# Side-chain swaps in a nanobody against Pcc1

The target was the transcription factor Pcc1 from Methanomicrobiales.

Target sequence: MHEAVFRFATPHAAVLYRALAPEAGEVEGSRSREEVALLGPETLVLRVQAADVHALRAALNMWLRLVNVADELQEMIRHE

Starting nanobody, numbered sequentially along the chain: QVQLQESGGGLVQAGGSLRLSCAKSGRGLLINAVGWFRQAPGKEREFVAAINYGDDSTNYADSVKGRFTILRDKGMNTAYLQMNSLEPEDTAVYYCAAGAQPGDEPEDYVFWGQGTQVTVSS

Predicted starting complex, target first:
Amino acid sequence: MHEAVFRFATPHAAVLYRALAPEAGEVEGSRSREEVALLGPETLVLRVQAADVHALRAALNMWLRLVNVADELQEMIRHE
Amino acid sequence: QVQLQESGGGLVQAGGSLRLSCAKSGRGLLINAVGWFRQAPGKEREFVAAINYGDDSTNYADSVKGRFTILRDKGMNTAYLQMNSLEPEDTAVYYCAAGAQPGDEPEDYVFWGQGTQVTVSS
Repeated sequence: MHEAVFRFATPHAAVLYRALAPEAGEVEGSRSREEVALLGPETLVLRVQAADVHALRAALNMWLRLVNVADELQEMIRHE
Repeated sequence: QVQLQESGGGLVQAGGSLRLSCAKSGRGLLINAVGWFRQAPGKEREFVAAINYGDDSTNYADSVKGRFTILRDKGMNTAYLQMNSLEPEDTAVYYCAAGAQPGDEPEDYVFWGQGTQVTVSS
């Protein structure tokens, strides 16, 4: 069992949480499990557990892509 | 948007040294690793070195151990590859890459730079 926990600060934490939370709950019986949570108004936590290192890396990279796309969209809407 | 840009490449004589830089722009949420790869003409992209930003652990290809050192700044905005004792066989385009965890395969990384040419003459 392998696990990674990422804590990161963003002014968009609540919006990102709402966009990402449904993705965390959809994979039963998979080689990875993901949880996303708000610890505060600007703090988002991602926890990933996986059966092996390769599955962990793949899951984290998927979330990396999703989070950065969502974050870029929020920066664009904010108008500076 | 996350962008990576390599710099520091050029022409150097065998036995010489170069330091490559990889500058990251954008926030890069969840990025926790940088790797360096290289590709000579007609060959596949080859792993060179990687660093884990979480614990600063490093991993190197056997062909460069003892000669190359991967380094980074405290802010996770710039990584470096110090290359010493260069050999003609080190001639290649060098790419930096970023992802959530270090690995020794190109598919282990999400963001890639455009590459910088290193040419080692005898």

All structures and binding effects described here were inferred by computation, not observed in experiments.

## CDR1 and the hydrophobic face of Pcc1

The starting nanobody served as the first template, the best design so far against which a variant was compared. The swap I31L changed a CDR1 isoleucine that rested against target L64. The variant ranked worse and was set aside. It could not be placed reliably on the target. Since leucine matches isoleucine in size and hydrophobicity, the branching of the side chain probably mattered.

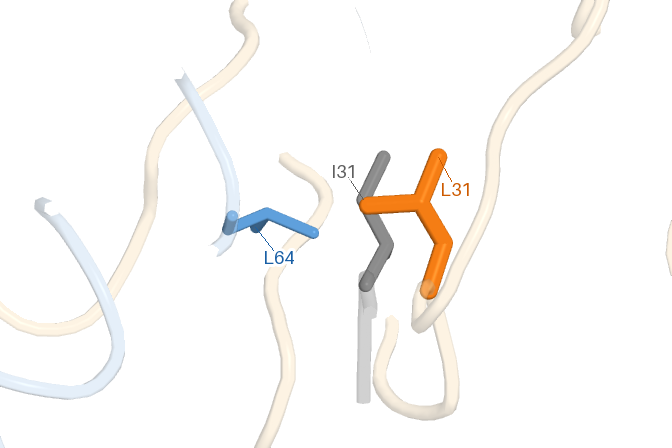
Close-up of I31L beside target L64, with the old side chain in gray, the new one in orange and the target residue in blue. In every panel, a dashed line is a polar contact in that particular model; some don't hold up in repeat predictions, and the text doesn't count them.

L29F altered a CDR1 leucine that lay against target F8, V67 and D71, with a backbone hydrogen bond to target N68. The swap was predicted to be neutral, so the template stayed as it was. Phenylalanine kept the same partners and the hydrogen bond, suggesting that the site had room for a ring but offered it nothing extra.

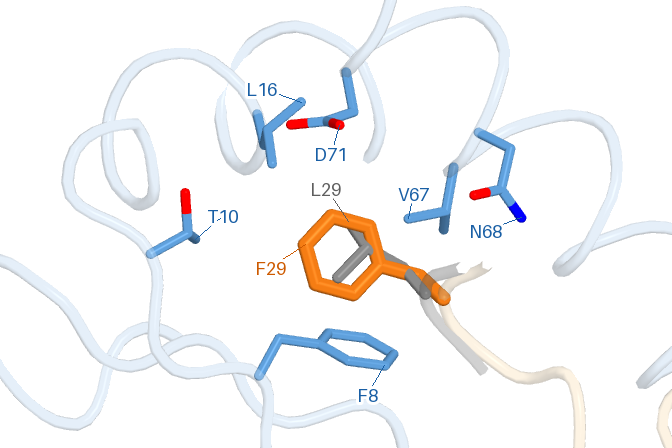
L29F among target F8, T10, L16, V67, N68 and D71.

L29I put a beta-branched side chain in place of the same leucine, next to target F8, V67 and D71. This variant ranked about level with the template and was not adopted. Those contacts and the backbone bond to target N68 persisted, so position 29 appeared less particular about hydrophobic shape than position 31.

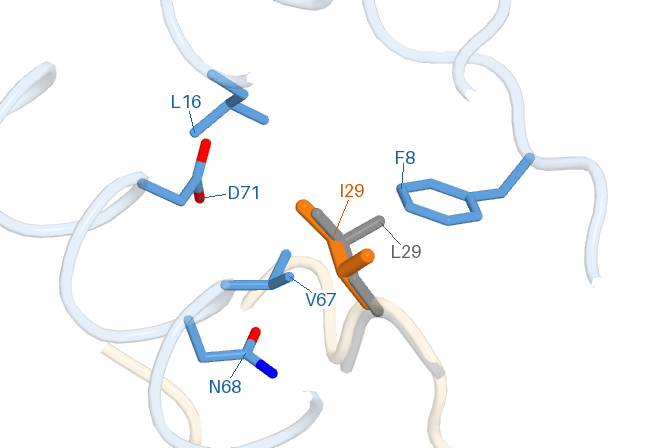
L29I with target F8, L16, V67, N68 and D71.

## CDR3 glycines near target R57 and N61

In CDR3, G103S added a small polar side chain to a glycine that only grazed target R57. The change was computed to be unfavorable, and the glycine stayed. No dependable model of the complex emerged. So faint a contact did not explain the result, though glycine may have allowed a loop conformation that serine disfavored.

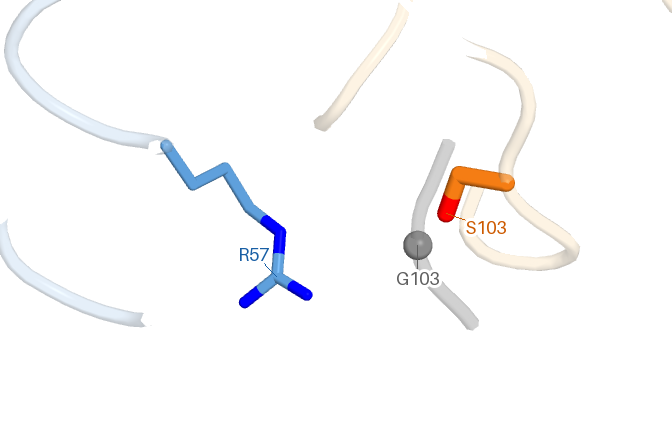
G103S next to target R57.

G99M introduced a long, flexible side chain at another CDR3 glycine, which was in marginal contact with target N61 and L64. The variant was a poorer predicted binder and was dropped. Its position on Pcc1 was uncertain. There may have been too little room for methionine between the loop and the target helix.

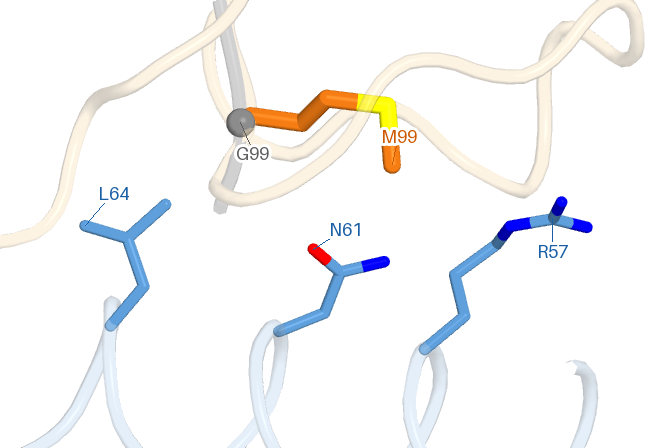
G99M with target R57, N61 and L64.

## Hydrophobic contacts from CDR1 and CDR3

L29G removed the CDR1 side chain that leaned on target F8, V67 and D71. It ranked worse than the template, which kept its leucine. The variant had no well-defined placement. Glycine can still form backbone hydrogen bonds, so the likelier costs were the loss of nonpolar surface and a floppier loop.

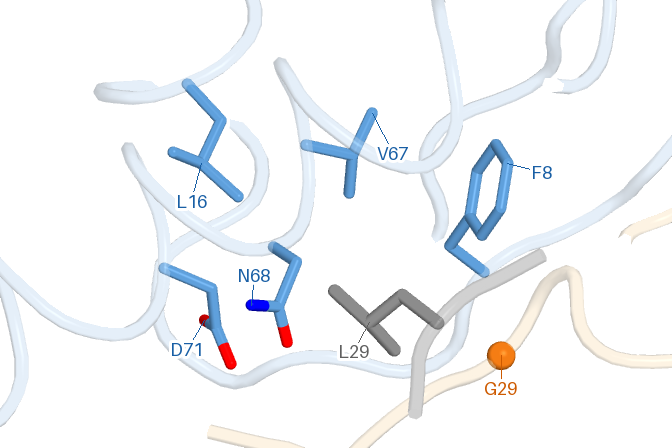
L29G amid target F8, L16, V67, N68 and D71.

The CDR3 valine exchanged in V110M sat against N61, L64 and R65 on a target helix. This swap was predicted to be deleterious and was not kept. The methionine's contacts could not be established. A compact valine plausibly fitted between neighboring turns of the helix, where a longer chain would have pushed the partners apart.

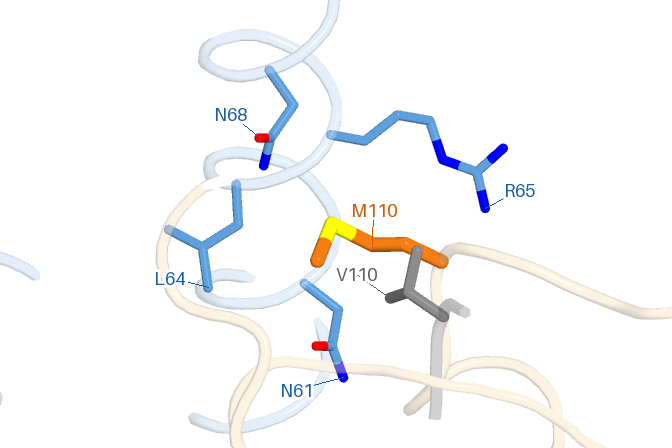
V110M facing target N61, L64, R65 and N68.

I31S replaced the CDR1 isoleucine touching target L64 with a small hydroxyl-bearing residue. The result was a poorer predicted binder, and isoleucine remained. Modelling gave no trustworthy arrangement of the complex. Taken with I31L, this suggested that the position depended on both the nonpolar bulk and the particular shape of isoleucine.

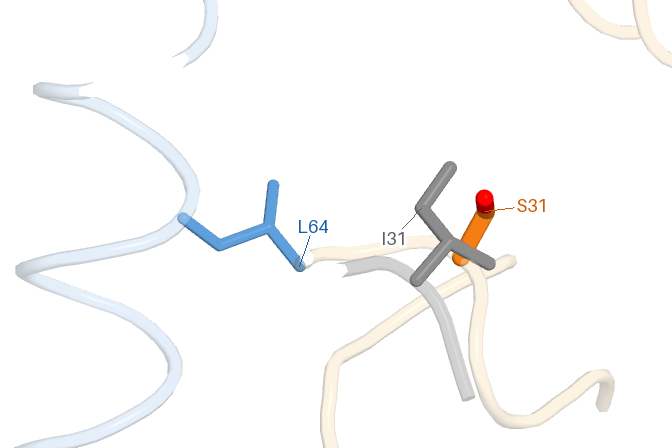
I31S near target L64, with the variant laid onto the template's pose.

L30D put a carboxylate in place of the CDR1 leucine nestled among target F6, L46, W63 and L64, where strands met a helix. It was computed to be unfavorable and was discarded. No reliable binding mode was found. Burying a charge in such a hydrophobic pocket would strip it of water with little in return, which probably accounted for the loss.

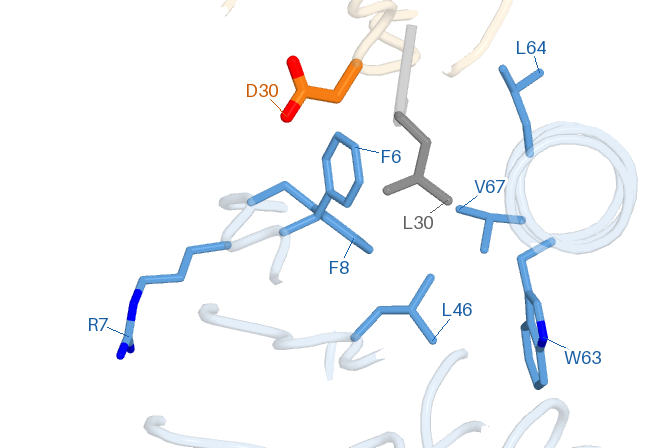
L30D laid onto the template's pose, with target F6, R7, F8, L46, W63, L64 and V67.

With L30Y, a tyrosine took over from the same leucine between target F6, L46, W63 and L64. The variant ranked worse, leaving the template unchanged. Its placement was unresolved. Despite the pocket's aromatic lining, the rigid ring may have been too large, and its hydroxyl may have lacked a partner.

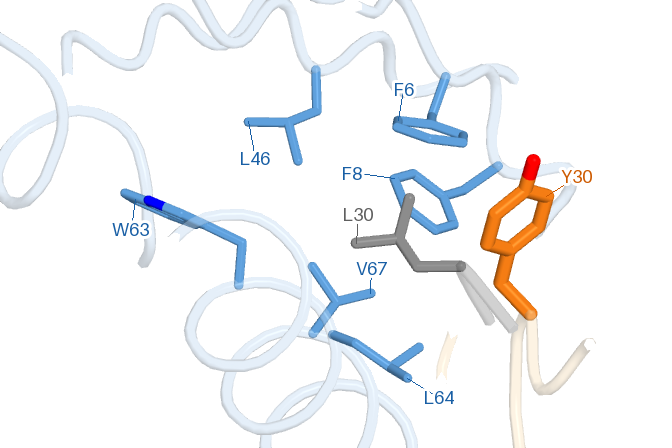
L30Y among target F6, F8, L46, W63, L64 and V67.

L29S shortened the side chain lying on target F8, V67 and D71 and made it polar. The swap was predicted to be deleterious and went no further. The complex could not be modelled with confidence. Across the swaps at this position, phenylalanine and isoleucine were tolerated while glycine and serine were not, pointing to a need for hydrophobic bulk of no exact shape.

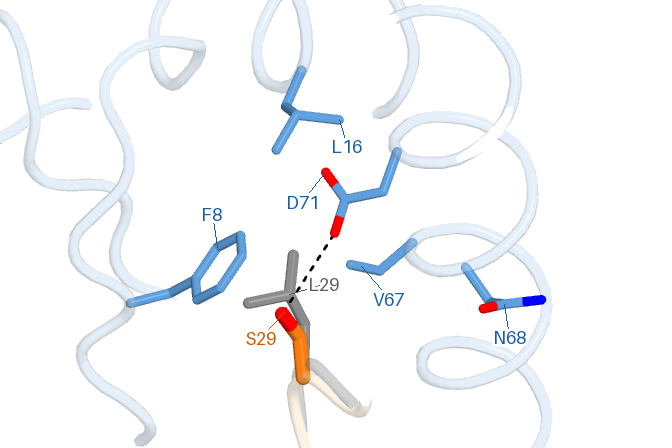
L29S with target F8, L16, V67, N68 and D71.

## CDR3 opposite target V53 and R57

D108W exchanged a CDR3 aspartate for tryptophan. The aspartate had pressed against target R57, formed a salt bridge with it and made a backbone hydrogen bond to target N61. The variant ranked better and became the new template.

W108 lay against target R57 and reached target V53, while the salt bridge and hydrogen bond at this position disappeared. The rest of the loop adjusted as well. Binder E105 formed its own salt bridge with target R57, and binder E107 settled against that arginine. Binder A100 gained contact with target F6 but lost its backbone hydrogen bond to target N61. The broad indole ring probably helped by covering the valine and the flank of the arginine, while the nearby glutamate took over the charge pairing. A salt-bridging residue can therefore be replaceable when a neighbor is able to stand in for it.

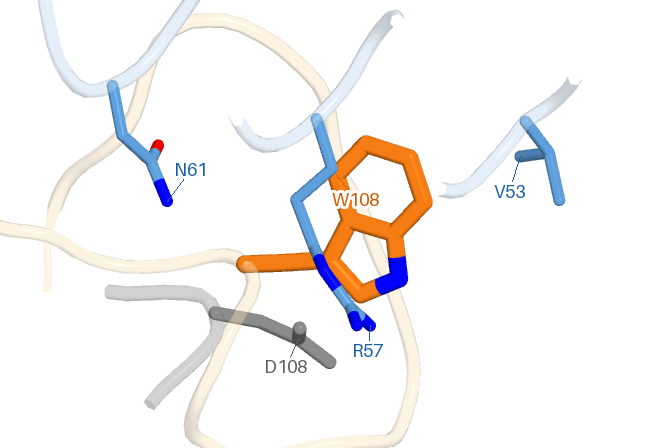
D108W with target V53, R57 and N61.

## The base of CDR3 and target L64

On the template now carrying W108, A98P changed an alanine at the start of CDR3 that just brushed target L64. It was computed to be strongly unfavorable and was rejected. The variant found no convincing position on the target. The slight contact could hardly explain so large an effect, but proline restricts the backbone and lacks an amide hydrogen, so it may have distorted the base of the loop.

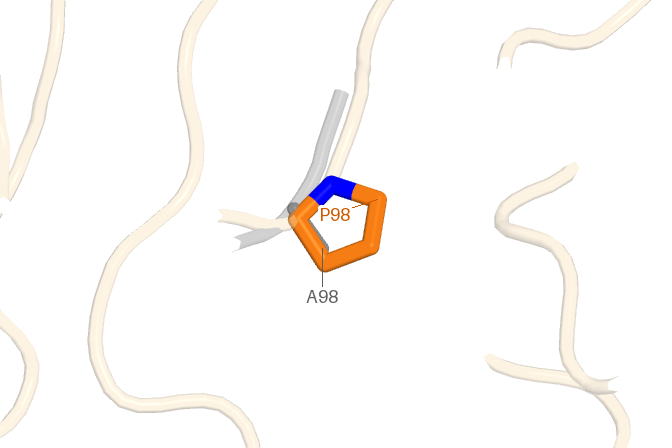
A98P laid onto the template's pose, with no target residue close enough to be drawn.

At the other end of CDR3, F111N substituted a small amide for the phenylalanine that rested on target L64. This made a far poorer predicted binder, so F111 was retained. No new contacts could be assigned with confidence. Asparagine presumably could not cover the target leucine as the ring had, and the loop may also have lost internal support.

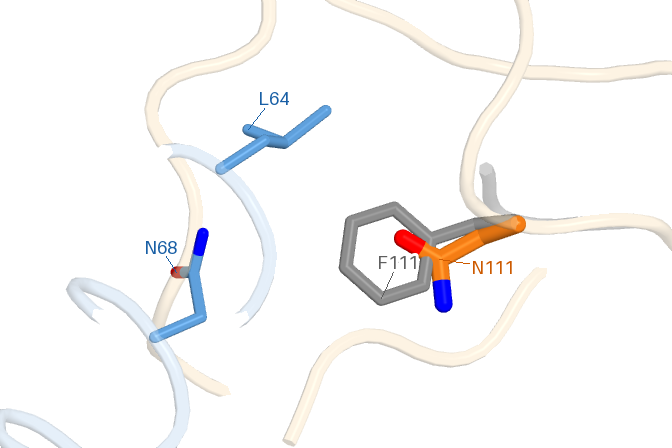
F111N overlaid on the template's pose, beside target L64 and N68.

A98R placed a long, positively charged side chain at the alanine that skimmed target L64. The variant ranked far worse and was abandoned. Its orientation on Pcc1 was undetermined. That residues as different as proline and arginine both fared badly suggested a structural role for the small alanine, perhaps in a tight space beneath CDR3.

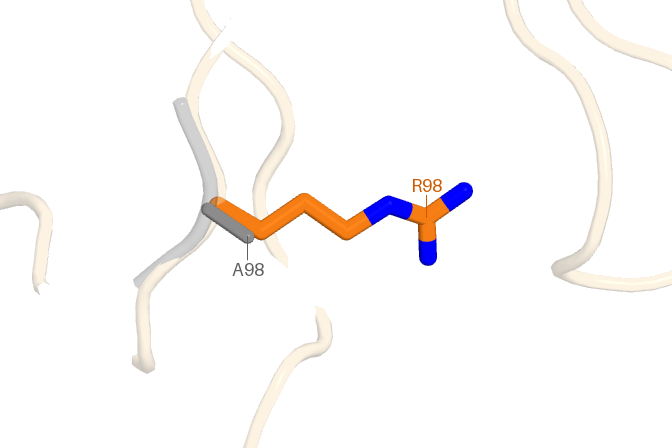
A98R, with no target residue near enough to be shown.

## CDR1 between the target's strands and helix

L30M gave CDR1 an unbranched, sulfur-containing side chain where leucine had contacted target F6, L46, W63 and L64. The swap was predicted to be strongly beneficial, and it joined D108W in the template.

M30 kept all of the leucine's partners and also reached target F8 and L60. Methionine is nonpolar like leucine but longer and more flexible, so it probably followed the contours of the pocket and filled it more completely. This reading also fitted the earlier swaps here, since methionine brought neither the charge of aspartate nor the rigid width of tyrosine.

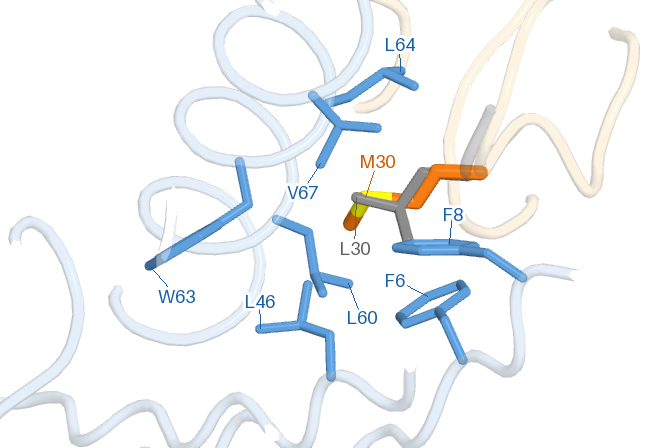
L30M surrounded by target F6, F8, L46, L60, W63, L64 and V67.

## Binder residues around target N68

G28T added a beta-branched side chain to a CDR1 glycine in light contact with target N68. The variant ranked worse, and the template kept its glycine. T28 made no consistent contact with Pcc1, but the interface shifted around it. Binder R27, M30 and I31 gained close contact with target D71, V67 and L64, respectively. Meanwhile, the backbone hydrogen bonds from binder V2 to target E72 and from binder L29 to target N68 were lost, as was the contact of binder A100 with target L60. Threonine probably altered the loop's path, and the new packing seemed not to repay those losses.

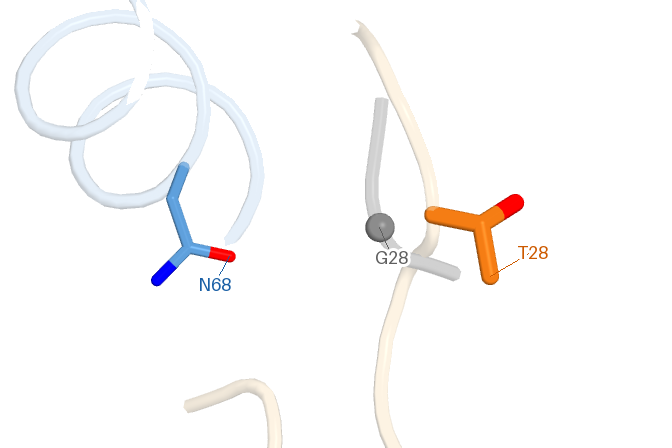
G28T beside target N68.

F111V trimmed the CDR3 phenylalanine, which in this template lay against target L64 and N68, to a smaller hydrophobic residue. The change was computed to be highly unfavorable and was not carried forward. It yielded no credible model of the complex. Together with F111N, this implied that hydrophobicity alone was insufficient and that the ring's size or flat shape mattered.

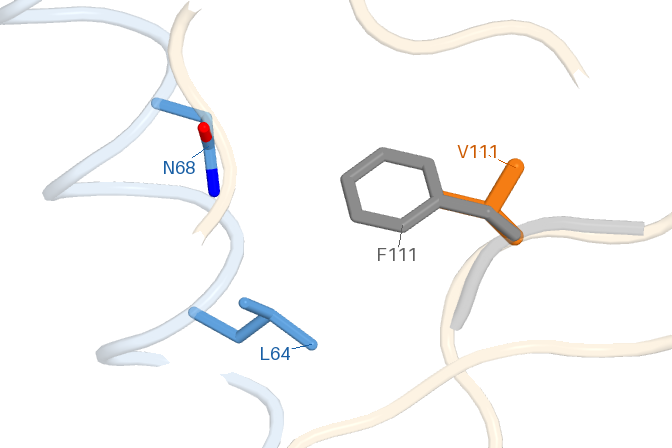
F111V laid onto the template's pose, with target L64 and N68.

## The whole interface

The best design overall was L30M/D108W. It ranked far better than the starting nanobody, and its interface was predicted with moderate confidence.

Final sequence: QVQLQESGGGLVQAGGSLRLSCAKSGRGLMINAVGWFRQAPGKEREFVAAINYGDDSTNYADSVKGRFTILRDKGMNTAYLQMNSLEPEDTAVYYCAAGAQPGDEPEWYVFWGQGTQVTVSS

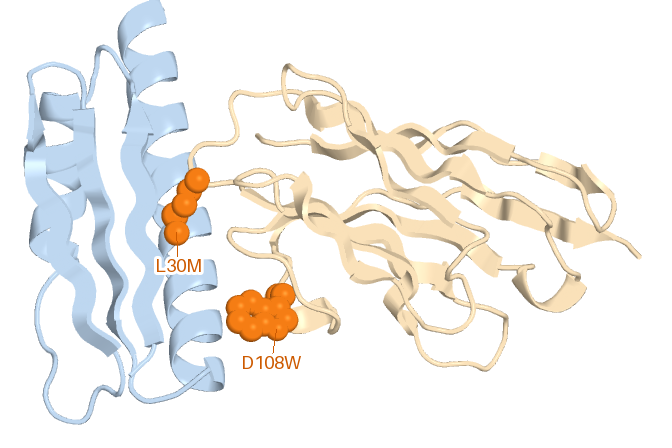
The whole final complex, with the target in pale blue, the binder in pale orange and the side chains changed by L30M/D108W as orange spheres.

The predictions favored a binder that covered the hydrophobic face of Pcc1 with well-fitted nonpolar side chains. In CDR1, position 30 did best with a flexible methionine in the pocket formed by target F6, F8, L46, L60, W63 and L64. Binder position 29 needed a sizeable hydrophobic residue near target V67, with leucine, isoleucine and phenylalanine about equal. Isoleucine was preferred at binder position 31 in the starting design, although it was not among the main contacts of the final one.

In CDR3, the predictions favored tryptophan at 108 against target V53 and R57, a compact valine at 110 against target N61, L64 and R65, and phenylalanine at 111 over target L64 and N68. Polar contacts bordered this core in the final model. Binder R27 paired with target D71 and E75, binder E105 paired with target R57, and the binder's backbone formed hydrogen bonds to target N61, N68 and E72.

The swaps that the predictions argued against were aspartate or tyrosine at binder position 30, small residues at 29, 31 or 111, leucine at 31 and a longer chain at 110. They also favored leaving binder G28, A98, G99 and G103 alone: these small residues made little contact with Pcc1, but probably let the loops bring their larger neighbors into place.